# Reshaping a nanobody against lumazine synthase

A leucine projects from a helix of 6,7-dimethyl-8-ribityllumazine synthase from Gammaproteobacteria, offering a greasy knob beside the edge of a β-strand. A nanobody modelled on this site was altered in a series of mutants, each made from the best design so far and compared with it. All structures and binding effects were computed, not measured.

Target sequence: MNRVQKFSVGIIRTSWYEEKIEIIVNEITKHQNLKCEIIQVPGSLELAQAGKRLLQSKKSPLDALIFCGIVVRGQTSHYELVTTETFRSIGSLALEYPEVRMINNVFCVENKRQLENRIQKNTSNNVEALISSLVNS

Starting nanobody: QVQLQESGGGLVQAGGSLRLSCAGSGRISSDTNFAWFRQAPGKEREFVSSIFLPTGTTVYRDSVKGRFTIARDNAANAVYLQMNSLKPEDTAVYYCAALNVQIIQIYWGQGTQVTVSS

Modelled complex:
């Protein structure tokens, strides 16, 4: 199979739940038509800022950014603050760079059991949708 | 699918005011970012303003700060852009945009013309 086009993709991933995050990242990087650069940050609140730094550092434009993370609800209201600011900041970045396709692959769940059947399938669906949008643009 | 309909464009003299409205239909969640962009002839489309509905957080392009206000219409699924102290440089087609924060898909409206005469 001849593949003449590779898309330049930034993967910005969090550090918590390392085993699950590695499943997520591997689901993206297995695609041969993606040339991936991976940036690791401590948590979901750092995702958008790291994405912006990557965009500003490139001599050539990135085709896409994929934000990968896992946030699990605790007993405090910190979960809502973290998830809301994460999504706000990623959305703001996407509006600042509308030419760059961005995928929010941050899983916000009530407990770790909700991750078991979702992270690989949902990541695969998001990556396939991303590739389709890049091919058609 | 989200469909956006802009209204309120028109011709106005410099120093005047216009209010643009953007009504959305379809599956617009409460965690949506709404934005306004504009495109003048021969120029690239540029960001004007945005509002993140969950927090009400607004962002403005520097050249419109203090003159334009983006706000949510309390009738839900709608936003408006109040444009005051209009200048000829504000002449453009204004586009409403909606961003789904889960998929990060930008949905664009058809555009409405704003013309500011000197």
């Amino acid at each position: 199979m001849n593949r003449v086009q590779k898309f330049s993709v930034g993967i910005i991933r969090t550090s918590w739940y390392e085993e699950k995050i590695e499943i997520i990242v591997n689901e993206i990087t297995k695609h041969q038509n993606l040339k991936c650069e991976i940036i690791q940050v401590p948590g979901s609140l750092e995702l958008a800022q790291a994405g912006k730094r990557l965009l500003q550092s490139k001599k050539s434009p990135l085709d896409a950014l994929i934000f990968c993370g896992i946030v699990v609800r605790g007993q405090t209201s910190h979960y809502e603050l973290v998830t809301t600011e994460t999504f706000r900041s990623i959305g703001s970045l996407a509006l600042e760079y509308p030419e760059v396709r961005m995928i929010n692959n941050v899983f916000c769940v009530e407990n770790k059991r909700q991750l078991e059947n979702r992270i690989q399938k949902n990541t695969s669906n998001n990556v396939e949708a991303l590739i389709s949008s890049l091919v058609n643009s | 699918q989200v469909q956006l309909q802009e209204s309120g464009g028109g011709l106005v003299q410099a120093g005047g005011s216009l209010r643009l409205s953007c009504a959305g239909s379809g599956r617009i969640s409460s965690d949506t970012n709404f934005a306004w962009f504009r495109q003048a002839p021969g120029k690239e489309r540029e960001f004007v303003s945005s509002i993140f509905l969950p927090t009400g957080t607004t962002v403005y392009r520097d050249s419109v700060k203090g003159r334009f206000t983006i706000a949510r219409d309390n009738a839900a699924n709608a936003v408006y852009l109040q444009m005051n102290s209009l200048k000829p440089e504000d002449t453009a087609v204004y586009y409403c945009a909606a961003l789904n924060v889960q998929i990060i898909q930008i949905y664009w409206g058809q555009g409405t013309q704003v013309t500011v005469s000197s």

Both chains are numbered sequentially, without an antibody numbering scheme. At the start, the nanobody's N33, A35, F37 and L99 surrounded that leucine, the target's L95. CDR2 lay against the target's R88, while CDR3 reached its helical F87, its loop residue P98 and the strand from M102 to N104.

## The strand and the CDR2 rim

The first replacement was I104->M in CDR3, where isoleucine rested against the target's M102, I103 and N104. This mutant outperformed the starting nanobody in silico and became the best design so far. Methionine kept those contacts and added the target's I90, probably because its longer, unbranched chain could reach from strand to helix.

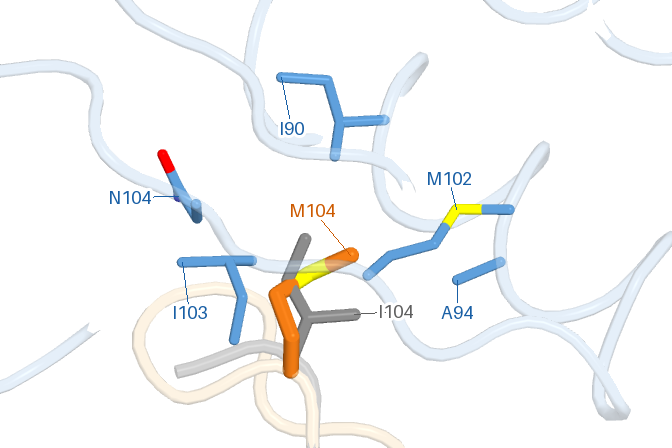
I104->M beside the target's I90 and M102 to N104, with the old side chain gray, the new one orange and target residues blue. Here and below, any dashes link polar atoms that lie close in one sampled model; a bond that most other predictions lack is treated as absent in the text.

In CDR2, P54->I replaced a proline with no consistent target contact. Predicted binding was essentially unchanged, and proline stayed. Isoleucine only grazed the target's T84, apparently burying too little surface to matter.

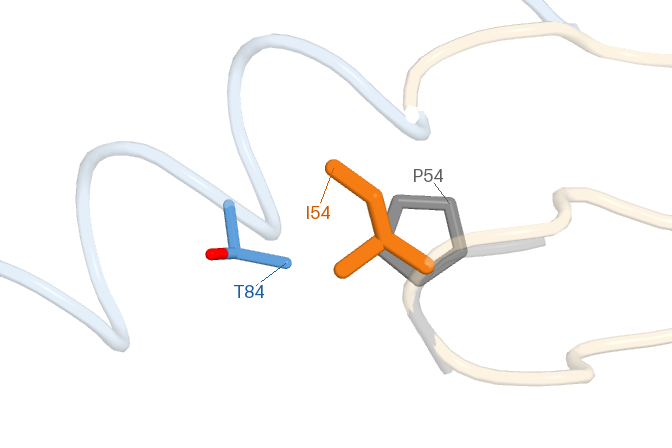
P54->I near the target's T84.

## Along the helix

The CDR3 leucine changed by L99->S lay over the target's G91 and L95. The mutant was far less likely to bind, by the model, which found no reliable placement for it. Glycine has no side chain and leaves a hollow on a helix, and a small, polar serine probably could not cover it as leucine had.

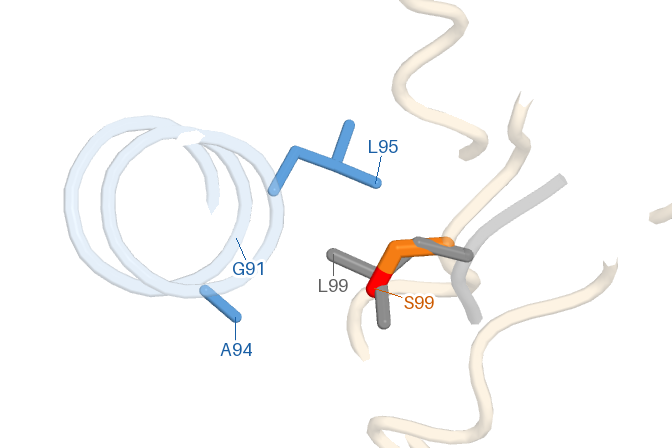
L99->S with the target's G91, A94 and L95.

N33->V altered a CDR1 asparagine that touched the target's L95. It was predicted to destabilize the complex severely and was dropped. Yet valine touched both G91 and L95, and the nanobody's I106 also reached L95. These contacts do not explain the loss, although branching close to the backbone may have suited this position poorly.

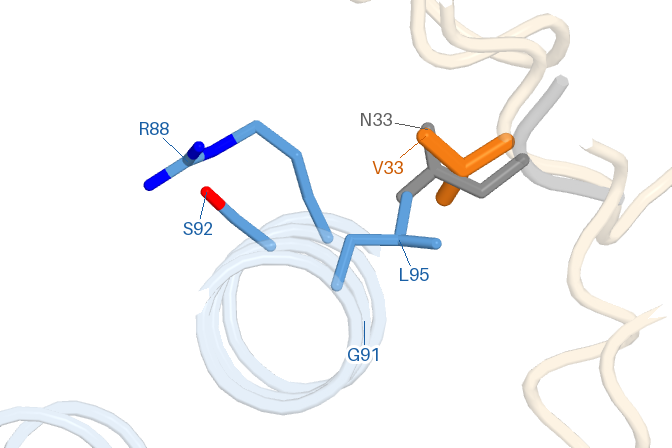
N33->V facing the target's R88, G91, S92 and L95.

L99->R again replaced the leucine over the target's G91 and L95. This mutant underperformed badly in silico, and no dependable bound structure emerged. Arginine has ample length, but it would probably have buried a charge on a patch with no acidic partner.

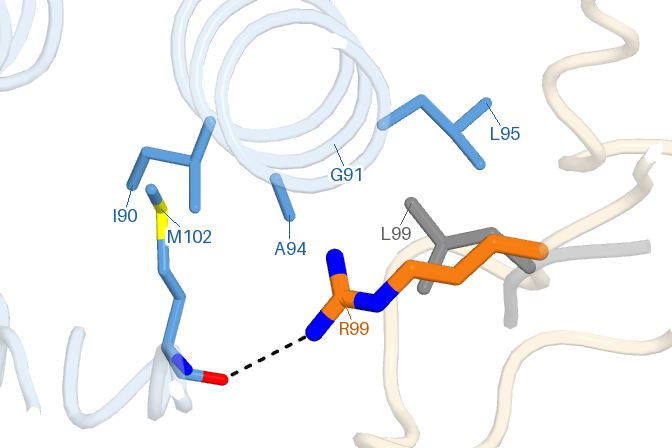
L99->R with the target's I90, G91, A94, L95 and M102.

L99->F/V101->I changed the same leucine together with a CDR3 valine that touched the target's F87 and made a backbone hydrogen bond to its N104. By the model, the pair made binding much less likely. Phenylalanine covered G91, A94 and L95, isoleucine met F87, I90 and N104, and the nanobody's N33 reached G91. However, the hydrogen bond disappeared, and the nanobody's M104 lost the target's I90 and M102. The added bulk may have pushed CDR3 out of place, though neither replacement can be blamed alone.

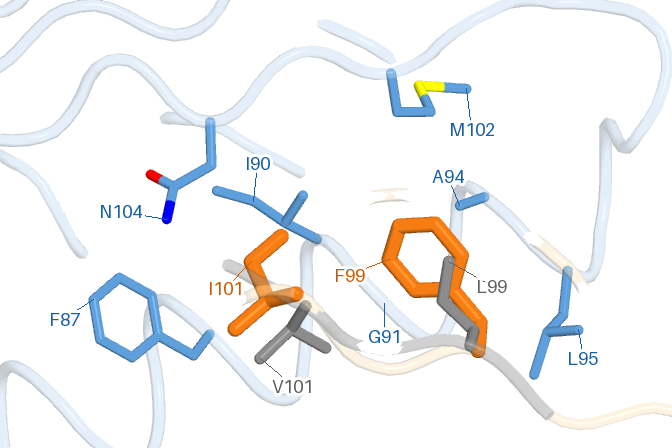
L99->F/V101->I amid target residues including F87, I90, G91, L95 and N104.

F52->L replaced the CDR2 phenylalanine lying against the target's R88. A large destabilization was predicted, and the nanobody could not be placed with confidence. An aromatic ring offers arginine a broad, flat face, which leucine probably could not reproduce despite being hydrophobic.

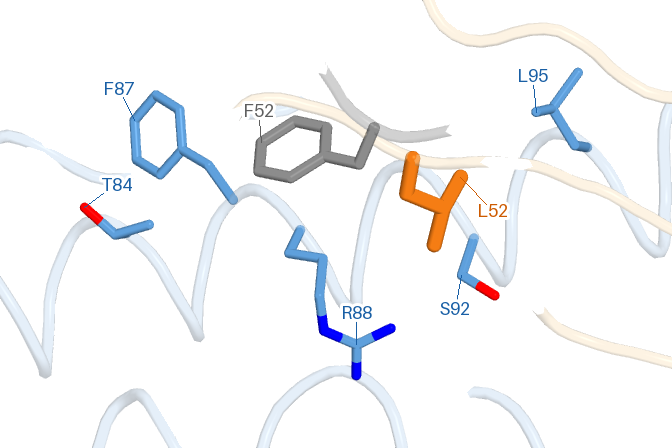
F52->L with the target's T84, F87, R88, S92 and L95.

N33->M/I106->L paired the asparagine on the target's L95 with a CDR3 isoleucine on its P98. The mutant was more likely to bind, by the model, and both replacements were carried forward. Methionine stretched across R88, G91, S92 and L95, while leucine only brushed L95 and P98. The nanobody's Q102 also met the target's F87. A flexible chain may have followed the helix better than asparagine or valine, but the gain belongs to the pair.

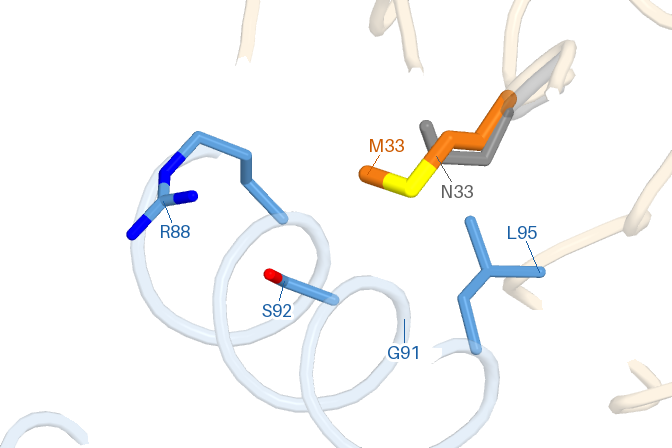
N33->M along the target's R88, G91, S92 and L95.

## The flanks of the site

F52->Y added a hydroxyl to the ring beside the target's R88. The mutant performed about as well in silico as the best design so far, so phenylalanine remained. Tyrosine preserved the R88 contact, suggesting that the ring mattered and the hydroxyl added little.

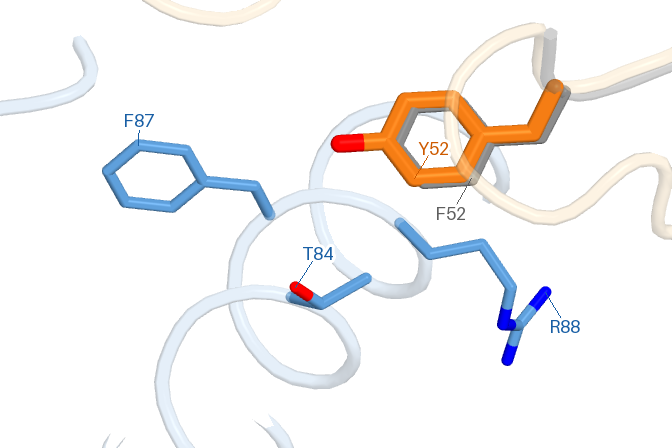
F52->Y near the target's T84, F87 and R88.

M104->Y/Q105->H changed the methionine spanning the target's I90 and strand, plus a neighboring glutamine with no lasting contact. The complex was predicted to be far less stable. Tyrosine retained only the target's I103, and histidine skimmed S133. The nanobody's L99 traded L95 for A94 and its Q102 left F87, although F52 gained F87 and L106 settled against P98. A rigid ring may have fitted poorly between helix and strand, but histidine's share is unknown.

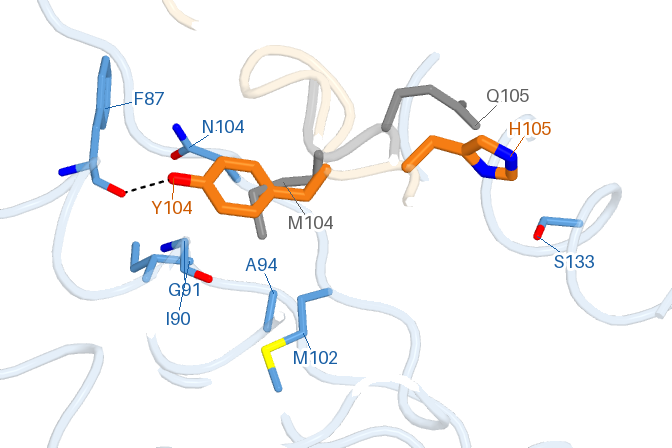
M104->Y/Q105->H with target residues including I90, M102, N104 and S133.

F52->L was then tried in the design carrying M33 and L106, where phenylalanine still lay on the target's R88. It again underperformed by a wide margin in silico and yielded no trustworthy placement. The changes elsewhere apparently could not make up for the missing ring.

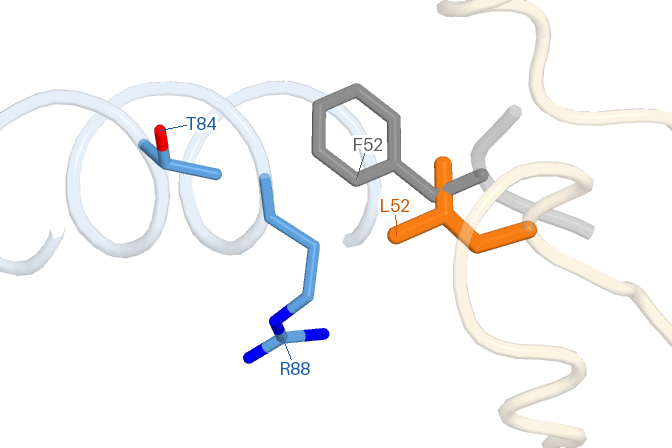
F52->L beside the target's T84 and R88.

D31->I replaced a CDR1 aspartate that made no steady contact with the target. The replacement was predicted to stabilize the complex, and this mutant became the best design so far. Isoleucine made no steady contact either. Instead, the nanobody's F52 gained the target's T84 and F87, while M33 released R88 and S92, and Q102 left F87. The benefit was presumably indirect, perhaps through a change in loop shape, but the contacts do not settle the cause.

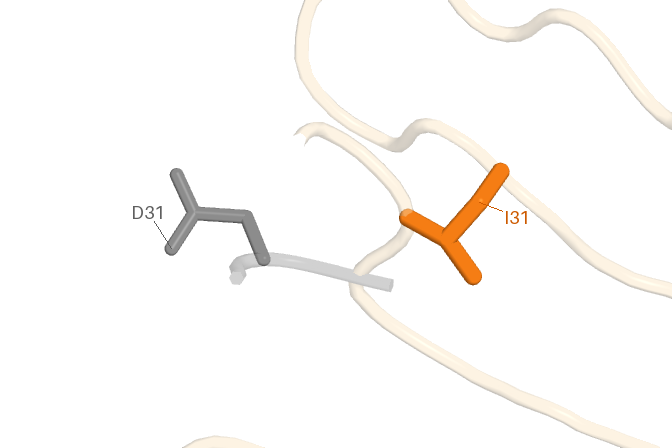
D31->I, with the old nanobody overlaid on the new pose and no target residue close enough to draw.

## The CDR2 and CDR3 faces

S50->R/V101->I combined a CDR2 serine at the fringe of the target's L95 with the valine on its F87 and N104. This mutant was much less likely to bind, by the model. Arginine touched S92 and L95 and hydrogen-bonded to S92, but brought its positive charge close to the target's R88. Isoleucine kept the backbone bond and touched F87, I90 and G91. Meanwhile, the nanobody's F52 lost F87 and its T57 lost R88. Charge repulsion is a plausible cause, though V101->I had now appeared in two heavily penalized pairs and may have contributed.

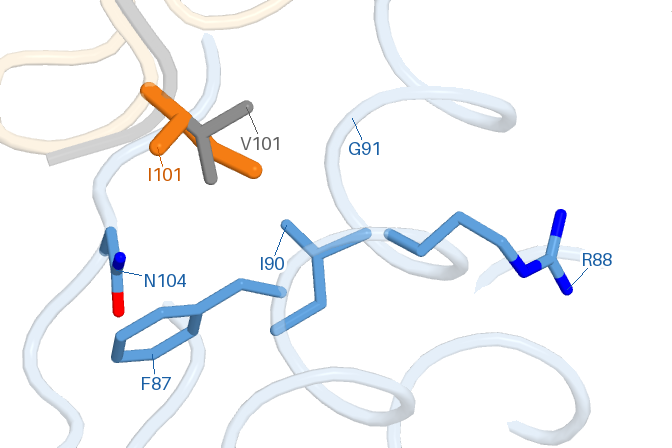
V101->I with the target's F87, R88, I90, G91 and N104.

L99->D put an acid in place of the leucine covering the target's G91 and L95. It was predicted to destabilize the complex sharply, with no credible bound arrangement. As with serine and arginine, a polar group probably gave up water without finding a partner on this nonpolar patch.

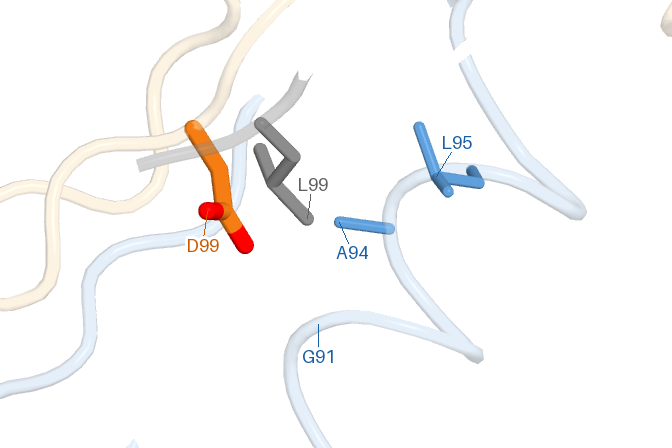
L99->D with the target's G91, A94 and L95.

T57->D/V101->Y changed a CDR2 threonine against the target's R88 and the valine on its F87 and N104. The modelled likelihood of binding hardly moved, and neither replacement was kept. Despite its opposite charge, aspartate made only glancing contact with R88. Tyrosine preserved the F87 contact and the backbone bond. New backbone hydrogen bonds joined the nanobody's Q102 to the target's N104 and the nanobody's M104 to the target's M102. The nanobody's M33 regained S92, while its M104 no longer leaned on the target's N104. Gains and losses may have cancelled.

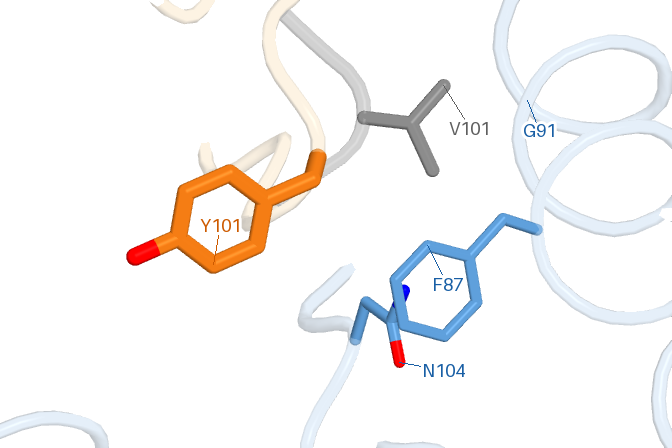
V101->Y beside the target's F87, G91 and N104.

T55->H replaced a CDR2 threonine that lightly touched the target's T84. The mutant neither outperformed nor underperformed in silico, and threonine stayed. Histidine sat more firmly against T84, but the nanobody's F52 lost F87, possibly an even exchange.

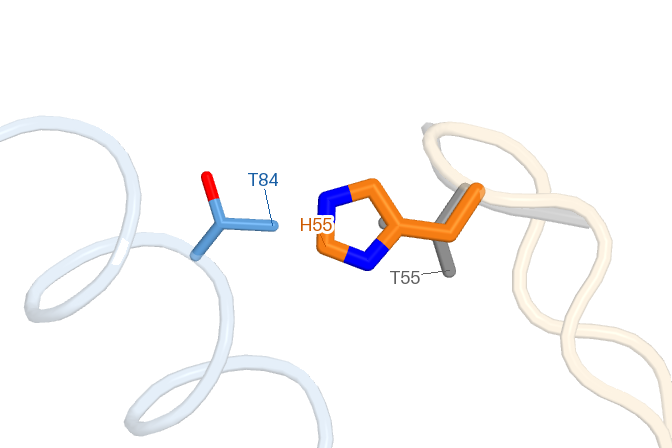
T55->H against the target's T84.

## The whole interface

The best design overall carried D31->I/N33->M/I104->M/I106->L. It was far more likely to bind than the starting nanobody, by the model, and its interface was predicted with confidence.

Final nanobody: QVQLQESGGGLVQAGGSLRLSCAGSGRISSITMFAWFRQAPGKEREFVSSIFLPTGTTVYRDSVKGRFTIARDNAANAVYLQMNSLKPEDTAVYYCAALNVQIMQLYWGQGTQVTVSS

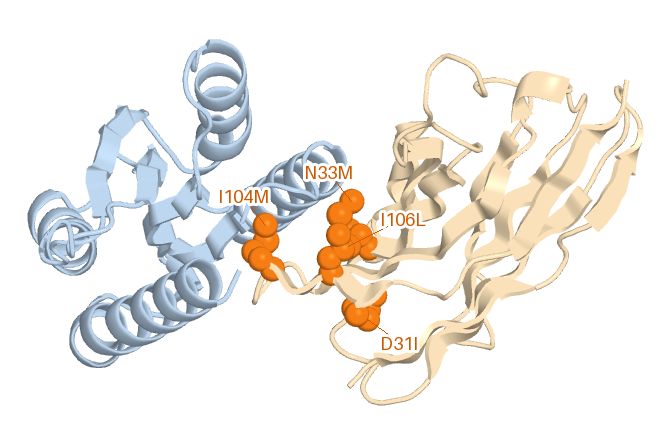
The final complex, with the target pale blue, the nanobody pale orange and side chains that differ from the start as orange spheres.

For this target, the predictions favor close nonpolar cover of its G91 and L95, supplied by the nanobody's L99 and M33, with A35 and F37 around L95 and F37 and L106 against P98. They favor an aromatic ring at nanobody position 52, beside the target's R88, and a flexible methionine at 104, bridging the target's I90 and strand. The nanobody's V101 supplied contact with F87 and a backbone hydrogen bond to that strand. Away from the contact surface, isoleucine was preferred to aspartate at nanobody position 31.

The predictions argue against polar or charged residues at nanobody position 99, leucine at 52 and valine at 33. Arginine at 50, phenylalanine at 99, isoleucine at 101 and tyrosine at 104 with histidine at 105 also call for caution, although each was tested only as part of a pair. Extra contacts alone did not ensure better predicted binding, so each replacement is best judged by its effect on the whole interface.